# Side-chain replacements in a minibinder against GlnK1

A phenylalanine stands out from the β-sheet of the nitrogen regulatory protein GlnK1, in a site that also takes in a strand edge, charged side chains and a helical stretch. This site is the target of a 73-residue minibinder.

Target sequence: MVAMKYVIAMIRPERLDAVKRELQKIEVSRLTVSSVSGYGAQKGYMEIYRAMEYDANLLEKIKIEIAVNDEFLEPTIEAIKTGAKGSDGYVGSGKIFVLPLENVIRIRTNETGPEAI

Starting binder: MLQVPYIEDGKQYFQDVDPDNKEEVRKAIEKLIRDAEREGIEYDIFLSKDGREIIAFFKDKNGKSWHVRQYAN

Modelled complex:
Amino acid sequence: MVAMKYVIAMIRPERLDAVKRELQKIEVSRLTVSSVSGYGAQKGYMEIYRAMEYDANLLEKIKIEIAVNDEFLEPTIEAIKTGAKGSDGYVGSGKIFVLPLENVIRIRTNETGPEAI
Amino acid sequence: MLQVPYIEDGKQYFQDVDPDNKEEVRKAIEKLIRDAEREGIEYDIFLSKDGREIIAFFKDKNGKSWHVRQYAN
């Protein structure tokens, strides 16, 4: 039985504070934040973006990583979606990837699984 | 060395790339994109700011998804 998920969200850098505020409302405060550059293929835009992407290549994003118990998965997804929404709606707001999380081990206590989160 | 995926005949392989050589990394990512597009595979590829972590998410035409995550040694 898989009781945990690993959530990876790629969001606009300017939306990080809003996403953190939404996550705090549901008491999700343990997250890893890093900067990444990303490629995404959208066939309908490739002619225009090839000229720009070839020279600049990458779009800056913030990567957020969160280990959650299953009961917190949907609230976490909704918090991220709400915080990532820009003034122009959801266009270019990013993507959320949800992976199974086999195990978590808290080094200090040897707690394992959902209790170690 | 950073292991960057490439795709040939529907199978995924890895090539070793010097993460400090920005041109080599760029060429490897461009090849991955060409490979994915040739085989009709959707992709989202992310490279960390320091160039030492790559993560890629793929989805083929049948809806099968997978991901790759590699760190430079």
């Amino acid at each position: 039985m898989v009781a945990m998920k690993y959530v990876i969200a790629m969001i606009r850098p300017e939306r990080l504070d809003a996403v953190k505020r939404e996550l705090q409302k549901i008491e999700v405060s343990r997250l890893t934040v890093s900067s990444v550059s990303g490629y995404g293929a959208q066939k309908g835009y490739m002619e225009i973006y090839r000229a720009m992407e070839y020279d600049a290549n990458l779009l800056e994003k913030i990567k957020i990583e969160i280990a959650v118990n299953d009961e917190f998965l949907e609230p976490t997804i909704e918090a991220i979606k709400t915080g990532a929404k820009g003034s122009d709606g959801y266009v270019g707001s990013g993507k959320i990837f949800v992976l199974p999380l086999e195990n978590v081990i808290r080094i200090r206590t040897n707690e394992t699984g959902p209790e170690a989160i | 060395m950073l292991q960057v995926p490439y795709i040939e005949d529907g199978k995924q392989y890895f090539q070793d790339v010097d993460p400090d050589n920005k041109e080599e990394v760029r060429k490897a990512i461009e090849k991955l994109i060409r490979d994915a597009e040739r085989e009709g595979i959707e992709y989202d590829i992310f490279l960390s700011k320091d160039g030492r972590e790559i993560i890629a998410f793929f989805k083929d035409k049948n809806g099968k998804s997978w991901h790759v995550r590699q760190y430079a040694n």

Every structure and binding outcome here is computed, and none is measured. Each mutant is made from, and compared with, the working design, meaning the best binder so far.

## F46->H

Binder F46, on strand 3, rests against target M10, V36, G38 and F97. What does F46->H do to binding?

It is predicted to impair binding severely, so F46 stays. The mutant has no reliable bound position, probably because the smaller, more polar ring suits this hydrophobic patch poorly.

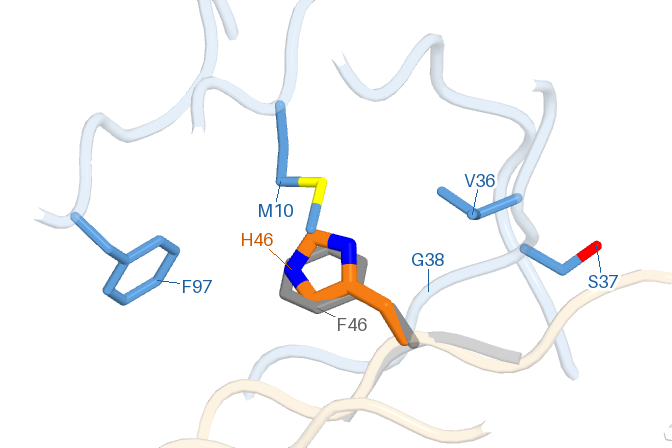
F46->H laid onto the working design's pose, with the old side chain gray, the new one orange and target M10, V36, G38 and F97 blue. Only one of the repeated predictions is pictured each time, with dashes for its possible hydrogen bonds; some don't hold up in repeat predictions, and the text doesn't count them.

## Y43->A

Binder Y43, on strand 3, lies against target G40 and A41. Does the Y43->A mutant hold onto the target as well as before?

Yes, it is predicted to hold on better, and it becomes the working design. A43 forms a backbone hydrogen bond with target A41. Removing the ring may let the two main chains meet.

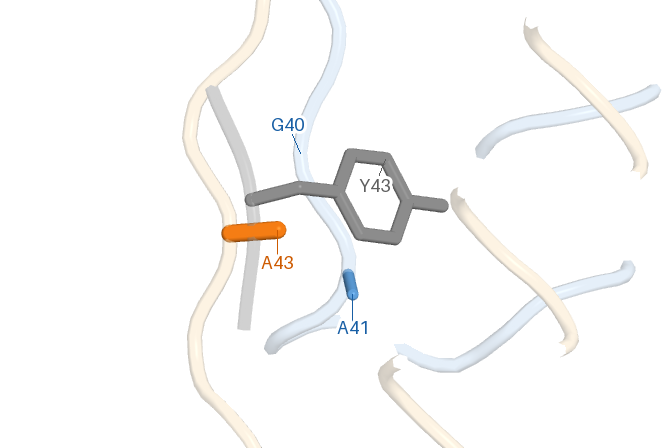
Y43->A beside target G40 and A41.

## I29->E

Binder I29, on helix 1, leans on target Y39. Does I29->E favour or disfavour binding?

It disfavours predicted binding, and I29 stays. Glutamate loses that contact and only grazes target Y49. A charged group is probably a poor substitute for hydrocarbon against an aromatic ring.

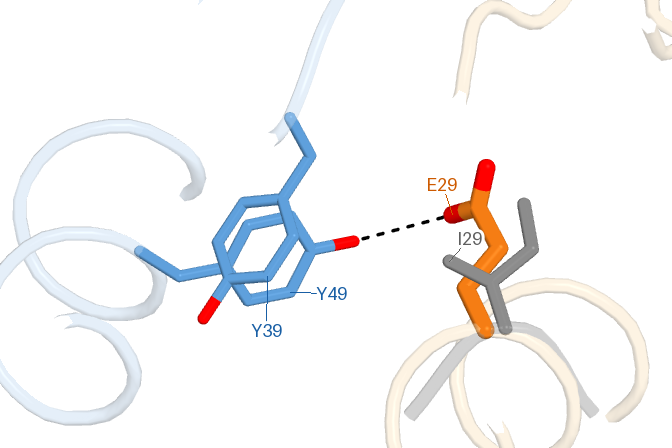
I29->E with target Y39 and Y49.

## L47->T

Binder L47, on strand 3, shares a backbone hydrogen bond with target S37. Is L47->T a favourable change?

It is predicted to be neutral and is not carried forward. The bond persists, and binder I33 picks up a contact with target M46. A main-chain interaction can plausibly tolerate either side chain.

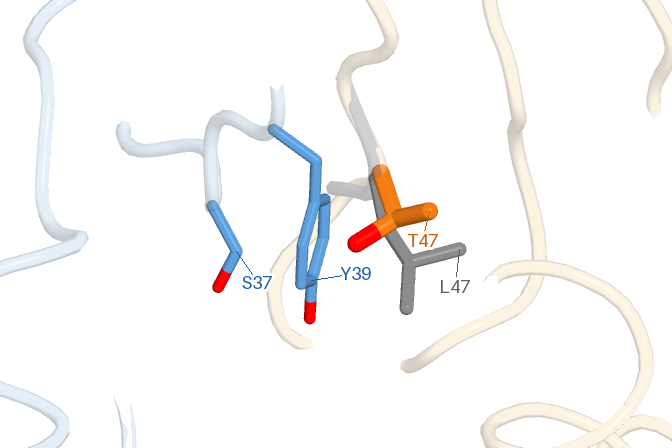
L47->T with target S37 and Y39.

## A43->Q

Binder A43 pairs with the backbone of target A41. Does the A43->Q mutant lose or gain affinity?

It loses predicted affinity, so alanine remains. Glutamine merely brushes target G40 and A41, and the missing backbone bond is the likely cost.

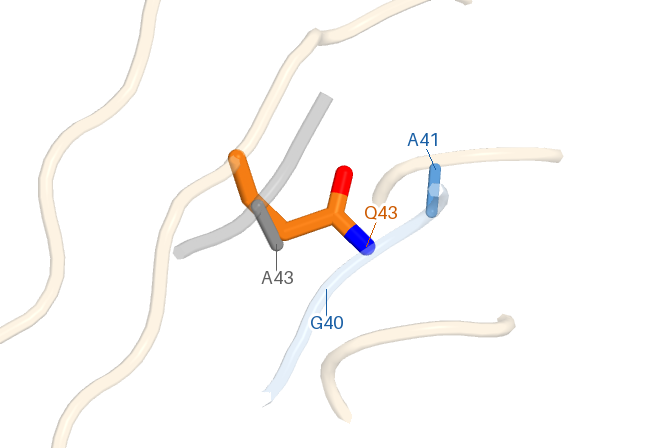
A43->Q beside target G40 and A41.

## R69->E

Binder R69, on strand 5, forms a salt bridge with target E65 and lies near the like charge of target K63. What would you expect R69->E to do to binding strength?

It is expected to weaken binding greatly, and R69 stays. No dependable complex emerges. Losing the bridge and facing target E65 with another acid probably outweighs any attraction to target K63.

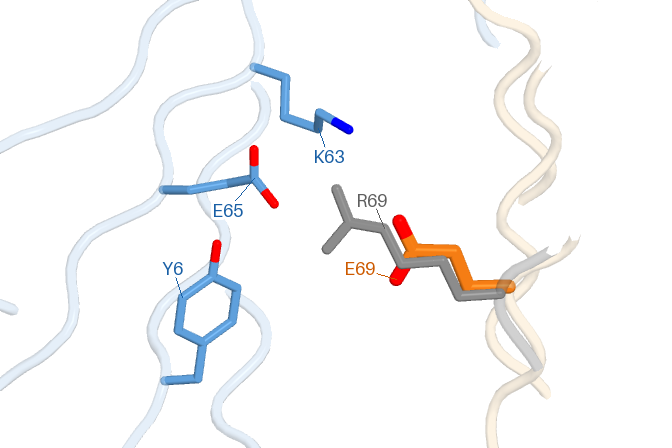
R69->E with target Y6, K63 and E65.

## A43->R

Binder A43 meets target A41 through its main chain. What does A43->R do to binding?

It leaves predicted binding about unchanged, so alanine stays. Arginine keeps the backbone pairing, rests on target A41 and hydrogen-bonds to the backbone of target G40, A41 and K43. Binder D44 also gains a bond to the target A41 backbone. The cost of ordering a long, flexible side chain may offset these additions.

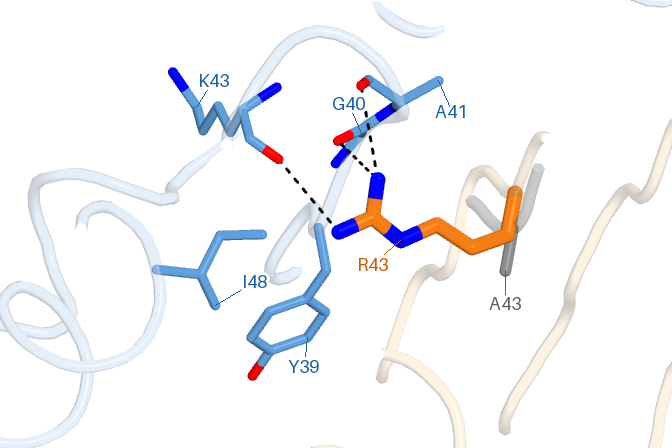
A43->R with target G40, A41 and K43.

## E53->K

Binder E53, on strand 4, forms a salt bridge with target K63. Does the E53->K mutant hold on as well as before?

No, it is modelled to hold on far less well, and E53 is retained. The lysine finds no lasting partner on the target. Reversing the charge probably turns attraction into repulsion.

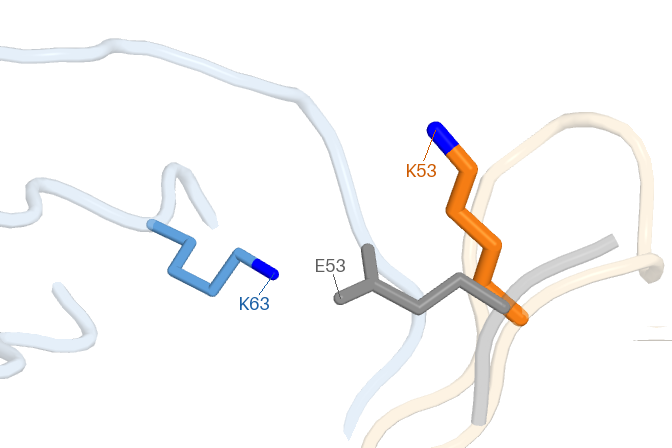
E53->K with target K63.

## D44->H

Binder D44, on strand 3, lies against target K95 and F97 and forms a salt bridge with that lysine. Does D44->H favour or disfavour binding?

It disfavours computed binding, so D44 stays. Histidine touches target Q42, K95 and F97, but this packing apparently cannot make up for the lost charge pair.

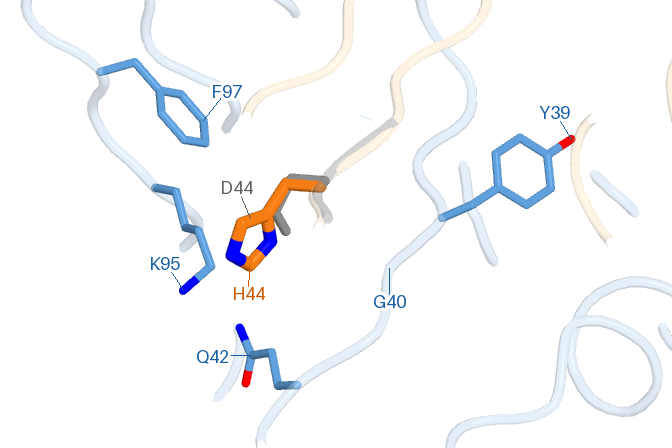
D44->H with target Q42, K95 and F97.

## K49->R

Binder K49, in a loop, rests on target S35 and shares a backbone hydrogen bond with it. Would you call K49->R favourable for binding?

The prediction is neutral, and lysine is kept. Arginine preserves the backbone bond and adds a salt bridge to target E60. That bridge may be worth little because water competes for both charges.

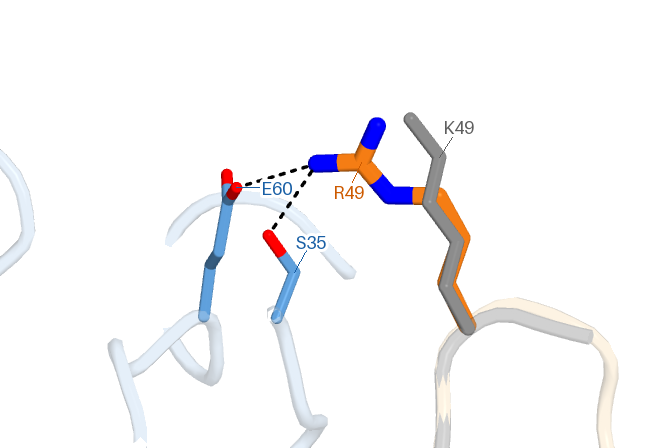
K49->R with target S35 and E60.

## D44->L

Binder D44 pairs its charge with target K95 and touches target F97. Does the D44->L mutant lose or gain affinity?

Predicted affinity is lost, and the replacement is dropped. Leucine sits against target Q42, K95 and F97 without a salt bridge, again suggesting that the charge matters.

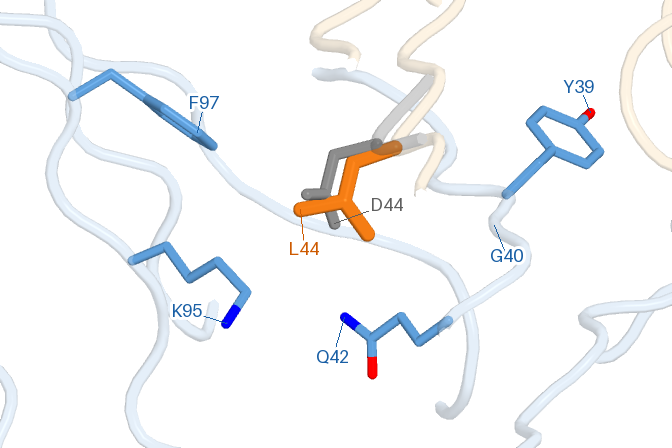
D44->L with target Q42, K95 and F97.

## K49->P

Binder K49 meets target S35 through packing and a backbone hydrogen bond. What, if anything, should K49->P do to binding strength?

It is predicted to weaken binding, so K49 stays. Proline still touches target S35, but the bond that lysine and arginine both make is gone. Its ring removes the amide hydrogen and restricts the backbone, and either effect could be responsible.

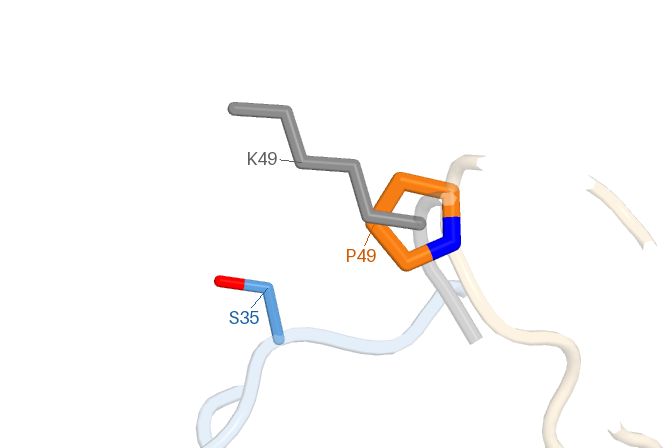
K49->P beside target S35.

## I41->Y

Binder I41, in a loop, makes only glancing contact with target A41. What does I41->Y do to binding?

It leaves modelled binding much the same and is not adopted. Tyrosine likewise just skims target A41, so the position seems too peripheral for a ring to help.

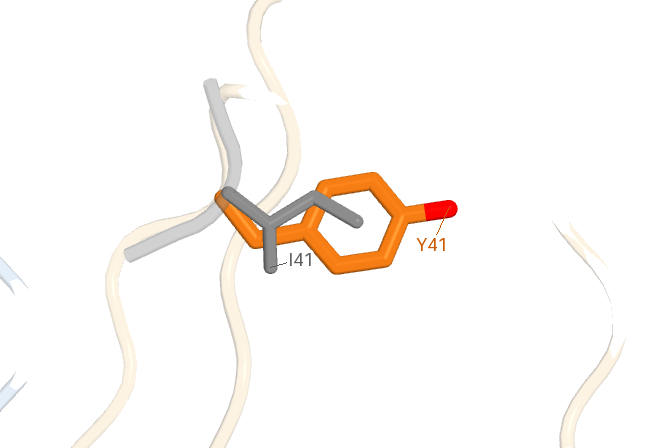
I41->Y, with no target residue close enough to be drawn.

## F46->K

Binder F46 covers target M10, V36, G38 and F97. Does the F46->K mutant hold onto the target equally well?

No, its predicted hold is far weaker, and F46 stays. As with histidine, no trustworthy bound arrangement appears. Burying a charge on this nonpolar surface is probably costly.

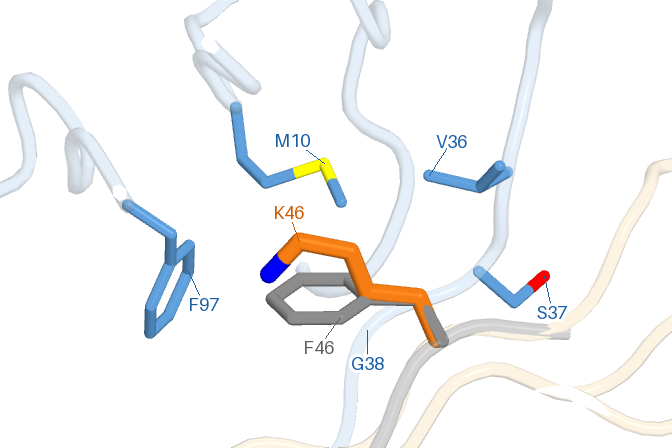
F46->K laid onto the working design's pose, with target M10, V36, G38 and F97.

## A43->E

Binder A43 is hydrogen-bonded to the target A41 backbone. Does A43->E favour or disfavour binding?

It strongly disfavours predicted binding and is set aside. Glutamate loses the bond and scarcely reaches target G40. That loss probably contributes, but the contacts do not explain why it fares worse than glutamine.

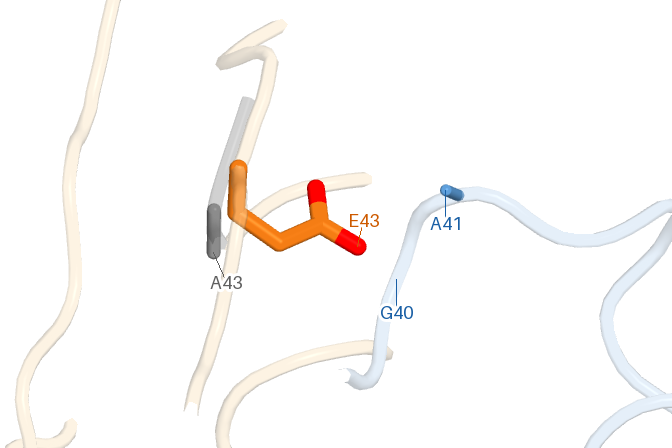
A43->E beside target G40 and A41.

## A43->T

Binder A43 carries only a methyl group where it pairs with target A41. Is A43->T a favourable change?

No, it is computed to be unfavourable, and alanine remains. The backbone bond survives, so the contacts leave this result unexplained. Keeping that bond is evidently not enough.

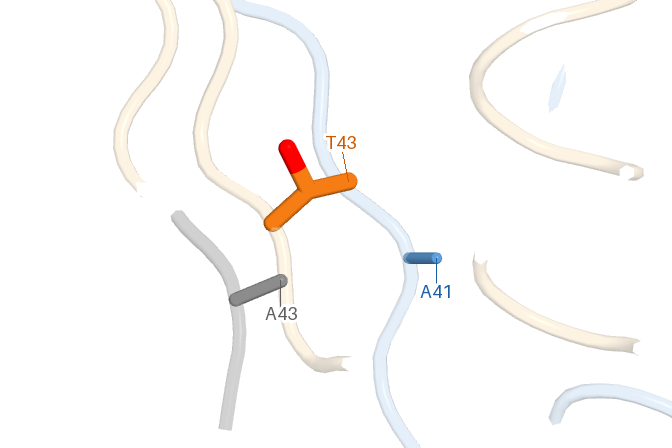
A43->T beside target A41.

## D44->I

Binder D44 sits against target F97 and bridges to target K95. Does the D44->I mutant lose or gain affinity?

It loses a great deal of predicted affinity, so D44 stays. No convincing binding mode is found. Like histidine and leucine, isoleucine lacks the negative charge, and its branching next to the backbone may add crowding.

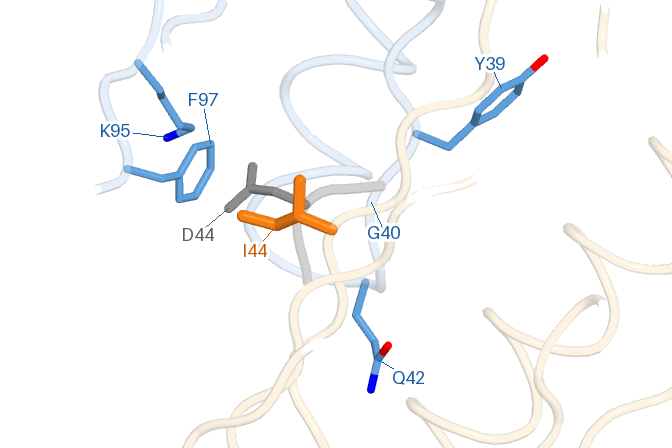
D44->I with target Q42, K95 and F97.

## F46->Y

The ring of binder F46 lies over target M10, V36, G38 and F97. What would you expect F46->Y to do to binding strength?

It is predicted to strengthen binding, and this mutant becomes the working design. Tyrosine covers the same residues and, unlike histidine or lysine, retains a benzene ring that probably suits the patch. The contacts do not show why the hydroxyl helps.

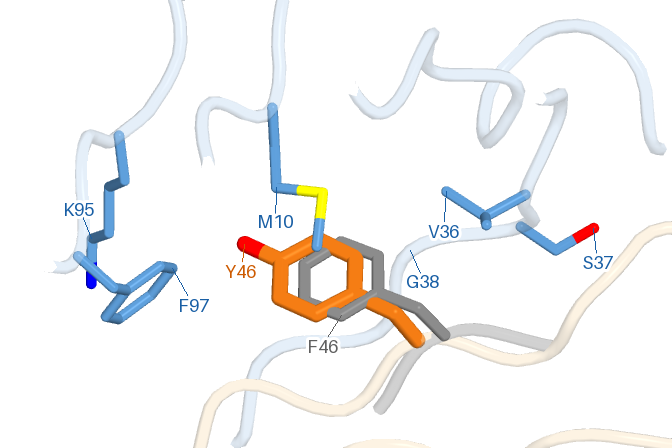
F46->Y with target M10, V36, G38, K95 and F97.

## E30->L

Binder E30, on helix 1, only brushes target Y49 and M52. What does E30->L do to binding?

It enhances predicted binding and joins the working design. Leucine nestles against target Y45, Y49 and M52. Nearby, binder R26 gains a salt bridge with target E53, binder I29 reaches target M52, and binder R34 meets target Y45. A nonpolar side chain probably lets the helix settle against this hydrophobic face.

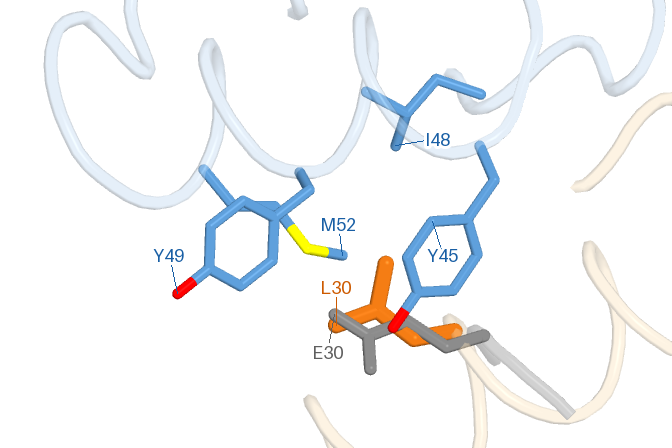
E30->L with target Y45, I48, Y49 and M52.

## E30->L + Y43->A + F46->Y

The best design carries these three replacements. It is predicted to bind far better than the starting binder, with a confidently modelled interface.

Final binder: MLQVPYIEDGKQYFQDVDPDNKEEVRKAILKLIRDAEREGIEADIYLSKDGREIIAFFKDKNGKSWHVRQYAN

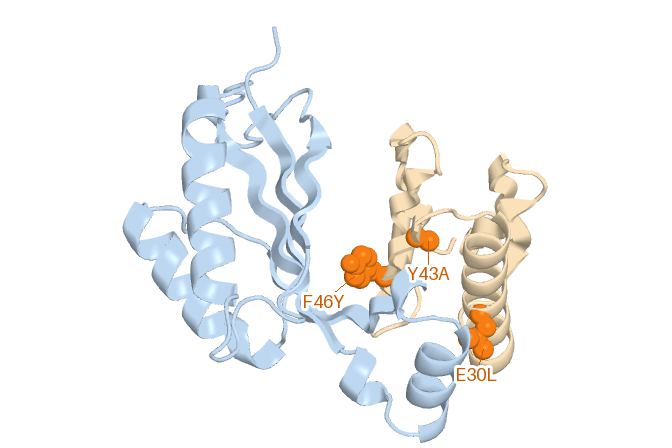
The final complex, with the target pale blue, the binder pale orange and the side chains from E30->L + Y43->A + F46->Y as orange spheres.

## What GlnK1 wants from a binder

The predictions favour a binder strand running along the target's strand edge, with binder positions 43, 45, 47 and 49 making backbone hydrogen bonds to target A41, Y39, S37 and S35, respectively. Binder position 43 does best with alanine or arginine, 47 accepts leucine or threonine, and 49 accepts lysine or arginine.

They also favour covering the target's hydrophobic surfaces. Binder position 46 needs a large aromatic ring over target M10, V36 and F97, with tyrosine ahead of phenylalanine. On helix 1, nonpolar binder I29 and L30 suit target Y39, Y45, Y49 and M52. Charges should stay complementary, with binder D44 facing target K95, binder E53 facing target K63, and binder R69 facing target E65.

In the binder, the predictions argue against reversing the charge at 53 or 69, trading the acid at 44 for packing, and placing histidine or lysine at 46. They also disfavour glutamate at 29 or 30, proline at 49, and tyrosine, glutamine, glutamate or threonine at 43.